# Reshaping a minibinder against a bacterial acyl-CoA thioesterase

A phenylalanine near the C terminus of a bacterial acyl-CoA thioesterase sits in a short strand flanked by charged side chains. That strand was the center of the site for a 71-residue minibinder.

Target sequence: MKFEKQIEVRWADVDQNRHVRHSAYYDYGAHIRIACLDQAGYDADRLGEEGIGPILFHEECSFLKEIKSNDIITINLLKGNLHRDGLKFTLHHELFDQAGKKLAHITVKGAWMDLNRRRLTVPPQALREAFENLDAGEAFSYKK

Starting binder: SNTPTPEQLEQQFRDTENTLIKRLGSTKREAERVVQQLKKLPKNKKIEVVKDGRRAVIKRDKYGDFEARIQ

The two are predicted to dock like this:
Amino acid sequence: MKFEKQIEVRWADVDQNRHVRHSAYYDYGAHIRIACLDQAGYDADRLGEEGIGPILFHEECSFLKEIKSNDIITINLLKGNLHRDGLKFTLHHELFDQAGKKLAHITVKGAWMDLNRRRLTVPPQALREAFENLDAGEAFSYKK
Amino acid sequence: SNTPTPEQLEQQFRDTENTLIKRLGSTKREAERVVQQLKKLPKNKKIEVVKDGRRAVIKRDKYGDFEARIQ
């Protein structure tokens, strides 16, 4: 399933050089990941009620081309390595300009946490399937 | 069980087709032919698909799951 979003860069996202600050790239990624969970039936209220949330233990970004104030960009969400039971996941984002040139590549690695017990937990089937149903990028694999 | 279900395998075939088409530039017909080869691929074996100087490696692991990577 194709999952992507257009983002209009805000003036608050840019530094004094009129380029998007590197920390904002990760915020764009977080926004689309939250939208993916919401589409799977898990908005913030439901996650809170069920006491479950995704946590990240690794984020990295390759910054390929600068993004400027008032640019319109597209960001996607792709699966990478997924644990069979959904416990842990690697996901990717690719950022493109309006001409389709790649601006950046983000990799995130995370897991689902039982927020009440402070332990990793296998996610509900709907959340596991939401990531399994994502389009793959240049690689996908499953781990047990 | 660590063995993929038939439904999980069908998803992996679709994922392989999408990666080949969107990332390697395969036609739908070419990607479908690769999937037919994967259905016969033994565990712990791989195939390589080359298109226009680019290469995909598709492997079946010891549990029967498929993995793919564009180089």
């Amino acid at each position: 399933m194709k999952f992507e979003k257009q983002i209009e860069v805000r003036w608050a996202d840019v530094d004094q050089n009129r380029h998007v600050r590197h920390s904002a790239y990760y915020d764009y990624g977080a926004h689309i990941r939250i939208a993916c969970l919401d589409q799977a039936g898990y908005d913030a209220d439901r996650l809170g009620e069920e006491g479950i949330g995704p946590i990240l233990f690794h984020e990295e970004c390759s910054f390929l081309k600068e993004i400027k104030s008032n640019d319109i960009i597209t960001i996607n969400l792709l699966k990478g390595n997924l644990h069979r039971d959904g416990l842990k996941f690697t996901l990717h984002h690719e950022l493109f300009d309006q001409a389709g040139k790649k601006l950046a590549h983000i990799t995130v690695k995370g897991a689902w946490m039982d927020l009440n017990r402070r332990r990793l937990t296998v996610p509900p089937q709907a959340l596991r399937e939401a990531f399994e149903n994502l389009d793959a990028g240049e690689a996908f694999s499953y781990k047990k | 069980s660590n063995t993929p279900t038939p439904e999980q395998l069908e998803q992996q075939f679709r994922d392989t087709e999408n990666t080949l088409i969107k990332r390697l530039g395969s036609t739908k017909r070419e990607a479908e032919r690769v999937v037919q080869q994967l259905k016969k691929l033994p565990k712990n074996k791989k195939i390589e698909v080359v298109k226009d100087g680019r290469r995909a490696v598709i492997k079946r692991d010891k549990y029967g799951d498929f993995e793919a990577r564009i180089q």

All structures and outcomes were computed, not measured. Below, residues numbered up to 71 belong to the binder, and higher numbers to the target.

Initially, the binder's third strand paired with the target's, A68 and I70 making backbone hydrogen bonds to F140 and E138. On the binder's first helix, D15, K22 and R23 formed salt bridges with K79, D135 and E94. At the other end, D65 paired with R84 and K144, and D61 with K144. Each candidate was built from and compared with the reference, the best design so far.

## P4A and D65I

This pair was predicted to be highly damaging. Loop residue P4 had no stable target contact, whereas isoleucine at 65 removed the charge that paired with R84 and K144. The candidate could not be placed confidently, so its new contacts were unknown.

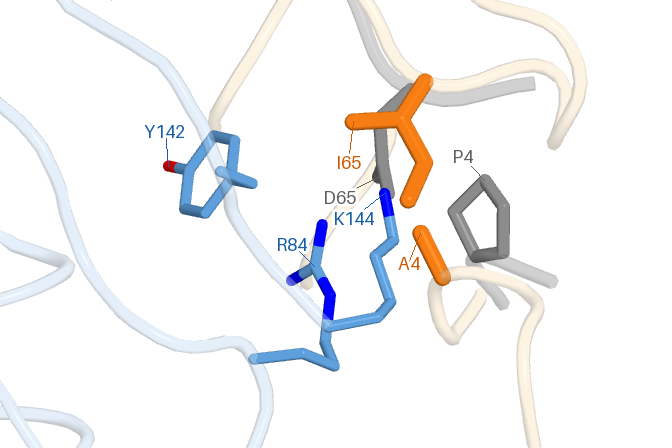
D65I and P4A overlaid on the reference pose near R84, Y142 and K144, with old side chains gray, new ones orange and target residues blue. Here and below, any dashes link polar atoms that lie close in one sampled model; some don't hold up in repeat predictions, and the text doesn't count them.

## D15P and T16A

Computed binding went down sharply, and no reliable pose emerged. D15 had paired with K79 and rested against F140, which T16 only grazed. Proline lacks both the charge and the backbone NH that a helix uses, so it may have disturbed the whole first helix.

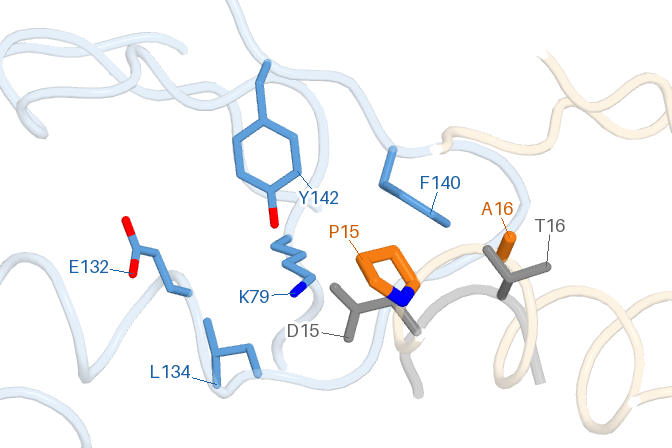
D15P and T16A on the reference pose, near target K79, F140 and Y142.

## N2Y and I70F

The modelled interface deteriorated greatly. Y2 kept the loop's contact with K144 and added packing and a hydrogen bond to R84, while F70 retained isoleucine's contacts with E138. R23 gained a salt bridge to E138, but D61 and D65 lost theirs to K144, and R69 left A139. The larger rings may have displaced useful neighbors.

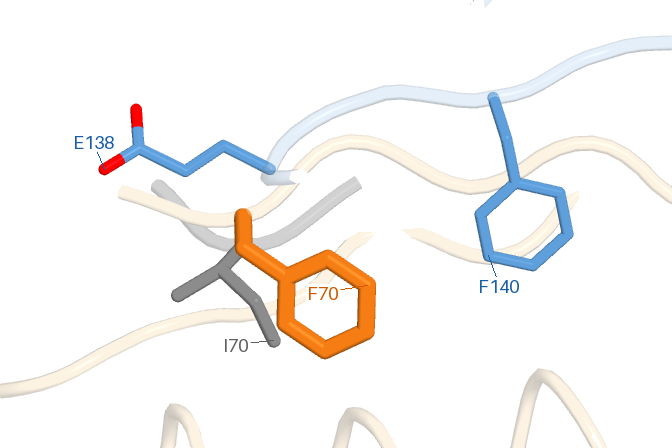
I70F beside target E138 and F140.

## R23L and F66L

These substitutions were predicted to be strongly deleterious, leaving the binder's position uncertain. Leucine could not replace the salt bridge from R23 to E94. F66 had only brushed F140 and Y142, though it might have supported the binder's own fold.

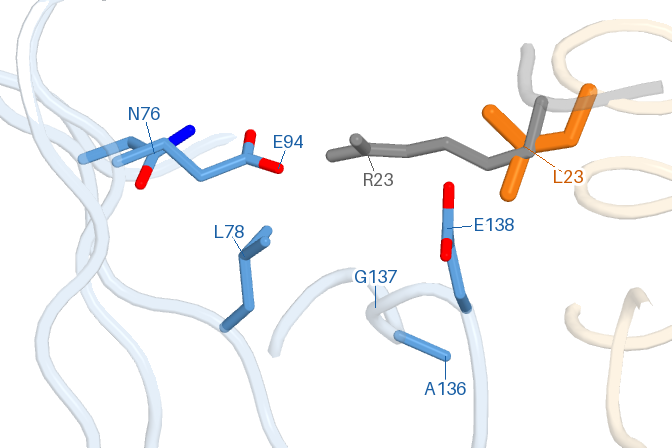
R23L with target E94, G137 and E138.

## R23N and Y63Q

Computed binding went down. The short, neutral N23 lay against E138, giving up arginine's contacts with E94 and G137. Q63 touched K144 as tyrosine had. Q8 gained a hydrogen bond to R84 and N2 lost contact with K144, but the missing salt bridge seemed the likeliest cost.

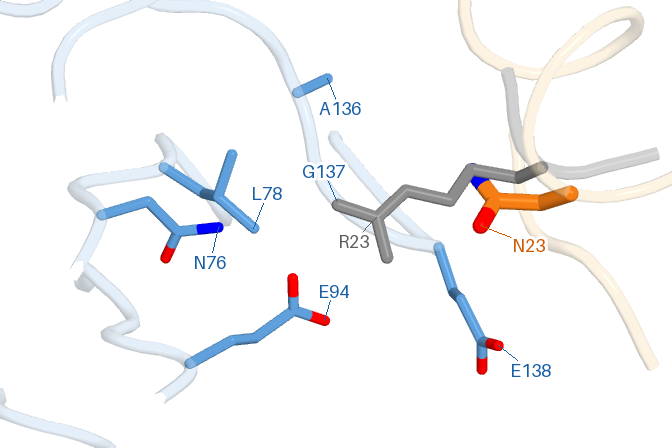
R23N near target E94, G137 and E138.

## N2D and R23L

The modelled interface deteriorated markedly. D2 formed a salt bridge with K144 and a backbone hydrogen bond to R84, but D61 and D65 no longer paired with K144. L23 lay against E138 without engaging E94, a poor chemical match for this acidic patch.

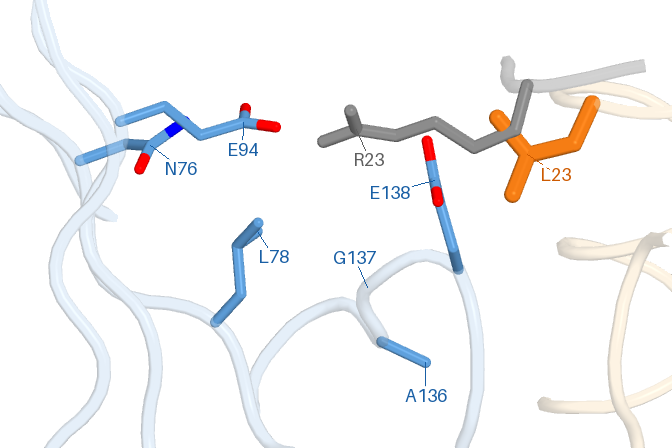
R23L among target E94, A136, G137 and E138.

## P4Y and D65F

This combination was predicted to be severely damaging. It replaced a rigid loop proline away from the interface and removed the acid facing R84 and K144. Without a trustworthy pose, the cause stayed unresolved.

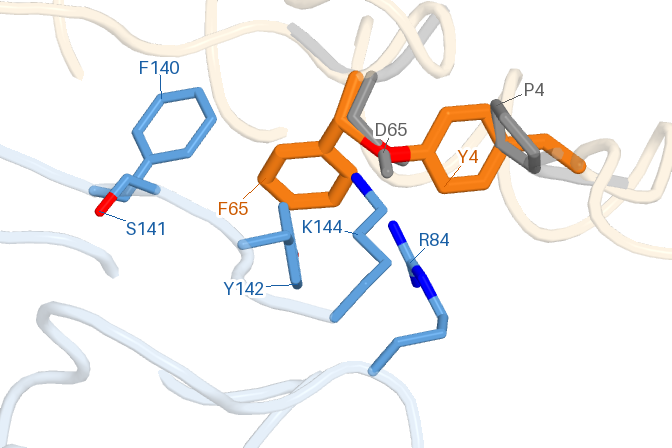
D65F and P4Y superposed on the reference pose, near target R84, Y142 and K144.

## R23M, F66N, E67A and A68K

Computed binding fell steeply, and the complex could not be modelled with confidence. Besides removing the charge facing E94, the substitutions rewrote the pairing strand, where E67 had touched S141 and A68 had sat against F140. A long lysine may not have fitted in alanine's place.

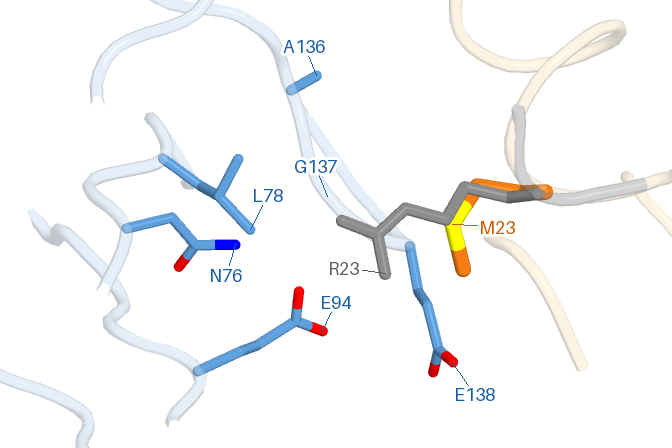
R23M on the reference pose, facing target E94, G137 and E138.

## N2D, D15M, E67T and I70H

The set was predicted to be very deleterious and yielded no dependable pose. Methionine removed the partner of K79, while the other substitutions altered side chains that had touched K144, S141 and E138. None could be blamed individually.

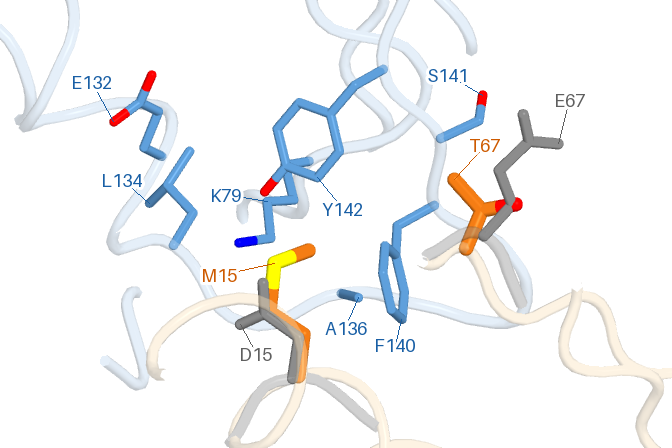
D15M and E67T laid onto the reference pose beside target K79, F140 and S141.

## N2D and D65F

The modelled interface improved, and this candidate became the reference. F65 traded aspartate's salt bridges for packing against R84 and stayed in contact with Y142; an aromatic ring can lie well against arginine's flat guanidinium group. D61 switched its salt bridge from K144 to R84, which Y63 now also touched. D2 only skimmed R84 and K144.

Both substitutions had appeared in unsuccessful candidates, showing how much the accompanying changes could matter.

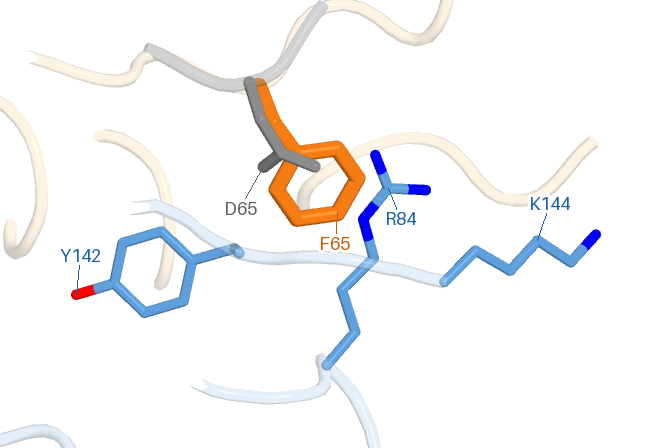
D65F next to target R84, Y142 and K144.

## F65D and E67V

Computed binding dropped substantially. D65 regained its salt bridge to R84, but D61 and Y63 lost their contacts with that arginine. V67 touched S141 as glutamate had. A new backbone hydrogen bond from D2 to R84 and a salt bridge from R54 to E138 evidently did not compensate, and neither substitution was isolated as the cause.

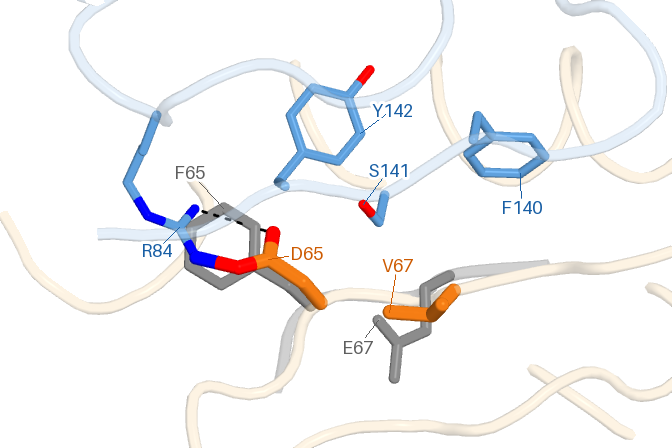
F65D and E67V with target R84, S141 and Y142.

## D2Y, T16N, N18S and Y63N

These changes were predicted to be highly damaging, with no credible placement of the binder. Y63 had rested against R84, and asparagine offered much less surface. The other original residues had touched the target only lightly, so their contacts explained little.

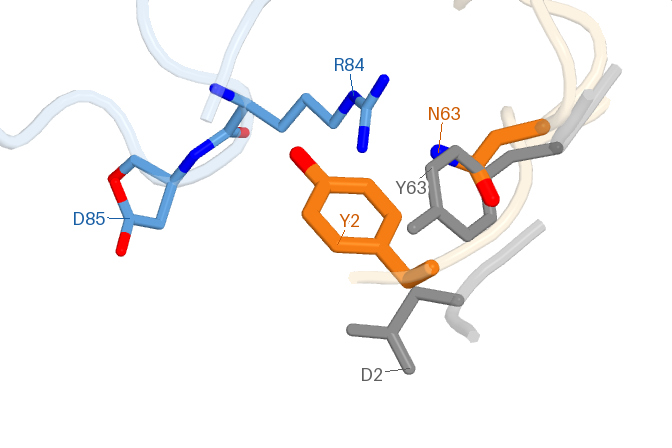
D2Y and Y63N near target R84 and D85.

## S1G, D61S, R69K and I70Y

Computed binding went far down, and the pose was again uncertain. Serine removed the D61 salt bridge to R84, while positions 69 and 70 had lain against A139 and E138. S1 had no lasting contact. Disturbing both ends of the interface may have been too much.

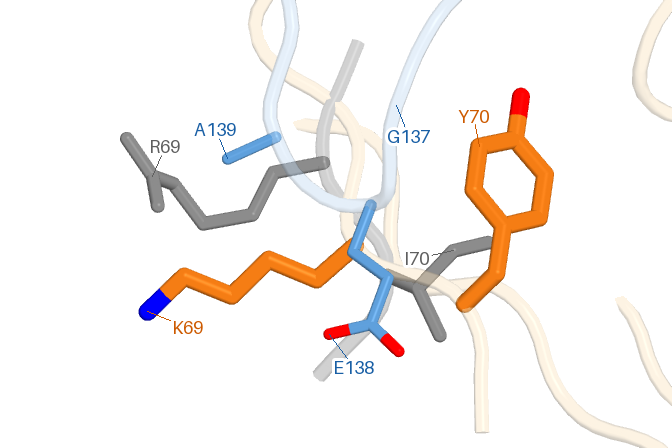
I70Y and R69K alongside target G137, E138 and A139.

## T3N, R33A, K40N and V50P

This set was predicted to be advantageous, and all four substitutions were carried forward. None of these positions, in the N-terminal loop, second helix and first strand, contacted the target steadily before or after. R54 gained a salt bridge to E138, perhaps through a small adjustment of the fold, but direct contacts at the substituted sites did not explain the gain.

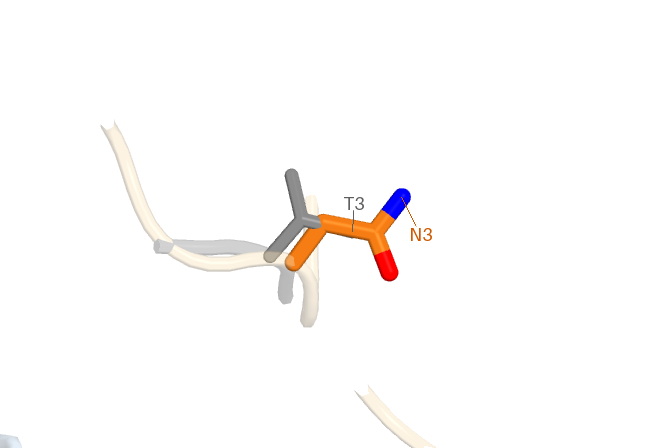
T3N, with no target residue close enough to be drawn.

## T19F and F65D

The pair was predicted to be beneficial and became the new reference. In the previous one, T19 on the first helix had only grazed A136, G137 and F140. F19 spread across E138, A139 and F140, plausibly filling space between the helix and the target strand. D65 exchanged the ring's packing for a salt bridge with R84.

Q8 and K22 gained packing against R84 and D135, and R23 hydrogen-bonded to the A136 backbone. D15 lost packing against K79, as did Y63 against R84, and the R54 bridge disappeared. Since F65D had also occurred in a much poorer candidate, T19F was the likelier contributor, though it was never tested alone.

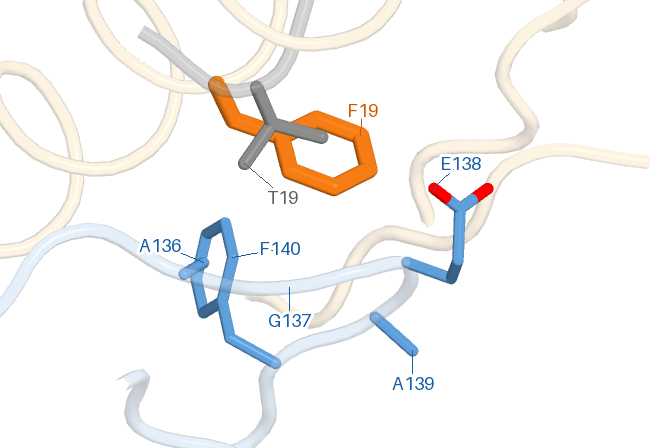
T19F beside target E138, A139 and F140.

## R54N and R69I

These substitutions were predicted to be neutral, and the reference stayed. Position 54 had no stable target contact with either residue. I69 lay against A139 just as arginine had, suggesting that this contact did not need a charge.

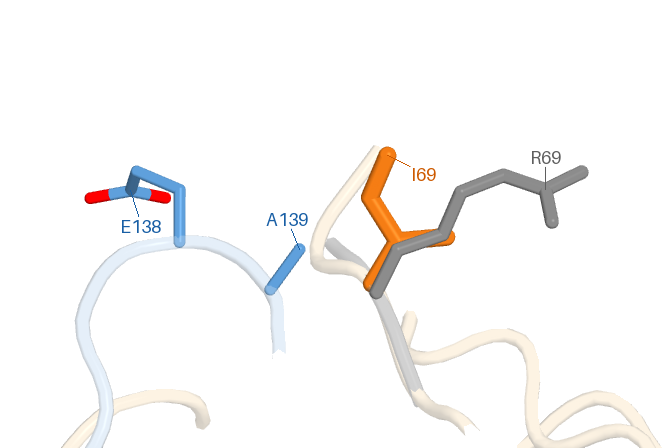
R69I near target E138 and A139.

## N3D, R23E, E67S and A68G

The modelled interface deteriorated severely. R23 had paired with both E94 and E138 and hydrogen-bonded to A136; E23 lost these interactions and brought a negative charge close to E138. G68 kept its backbone bond to F140 but lost the packing of alanine's methyl group. S67 still touched S141, and position 3 still only brushed R84. K22 picked up E94, but N18 lost its hydrogen bond to D135, and F19 left A139.

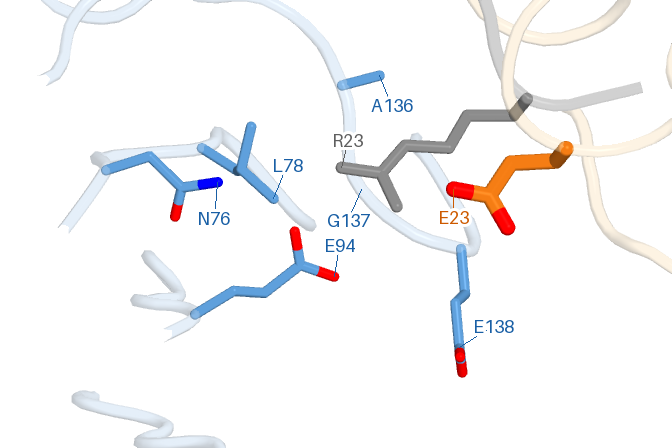
R23E facing target E94, G137 and E138.

## Q11Y and R23M

Computed binding went down steeply. Where Q11 had scarcely reached the target, Y11 lay against E132 and hydrogen-bonded to N133, and F66 gained a backbone bond to Y142. M23, however, retained only the contact with G137, and N18 lost its bond to D135. The added contacts apparently could not make up for arginine's polar network.

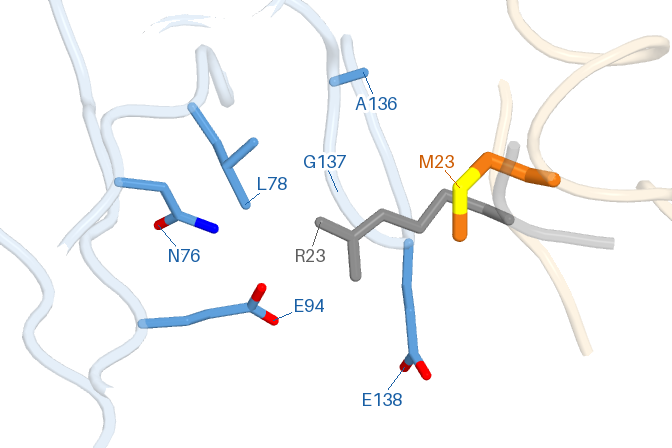
R23M near target E94, A136, G137 and E138.

## D2N, Q11R, T16L and N40K

This set was predicted to be tolerated, with no clear gain, and was not kept. R11 formed a salt bridge with E132 and a hydrogen bond to N133, and L16 packed more closely against F140 than threonine had. N2 held K144 by a hydrogen bond in place of a salt bridge, position 40 remained off the interface, and F19 lost contact with A139. Gains and losses may have canceled out.

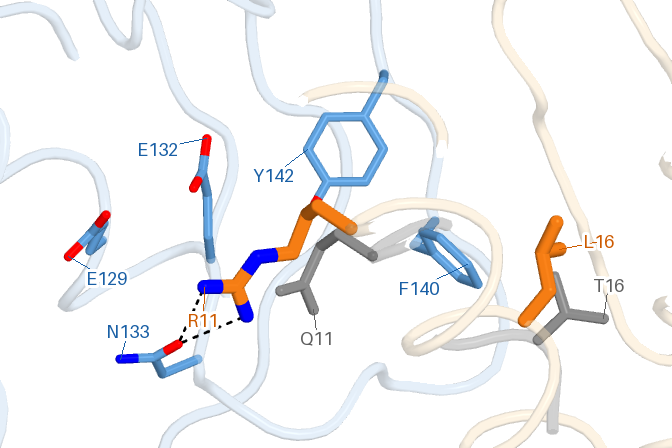
Q11R and T16L with target E132, N133 and F140.

## The final design

The best design came from the T19F and F65D candidate. It carried N2D, T3N, T19F, R33A, K40N and V50P, with position 65 back to aspartate. Its predicted binding was far better than at the start, and its interface was modelled confidently.

Final binder: SDNPTPEQLEQQFRDTENFLIKRLGSTKREAEAVVQQLKNLPKNKKIEVPKDGRRAVIKRDKYGDFEARIQ

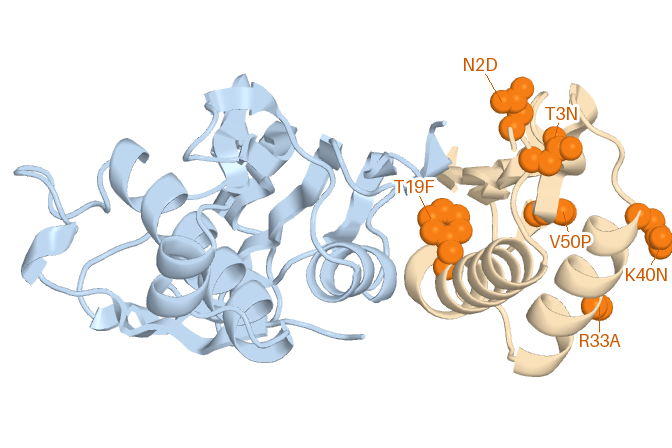
The final complex, with the target pale blue, the binder pale orange and side chains that differ from the start as orange spheres.

## What the target wants

The predictions favored a binder strand paired with target E138 and F140 through the backbones of I70 and A68, with a helix alongside presenting an aromatic ring at 19 to E138, A139 and F140. Around that core they favored complementary charges: R23 for E94 and E138, K22 for D135, D15 for K79, and D2 for K144. Target R84 accepted either an acid or an aromatic ring at 65, depending on the other substitutions, and position 69 accepted isoleucine as well as arginine.

Replacing R23 was the clearest thing to avoid, as every such candidate had lower computed binding. Proline in the first helix, replacements of E67 or A68, and aromatic side chains at 2 or 70 also appeared only in much poorer candidates. Because substitutions always came in groups, these preferences remain inferences.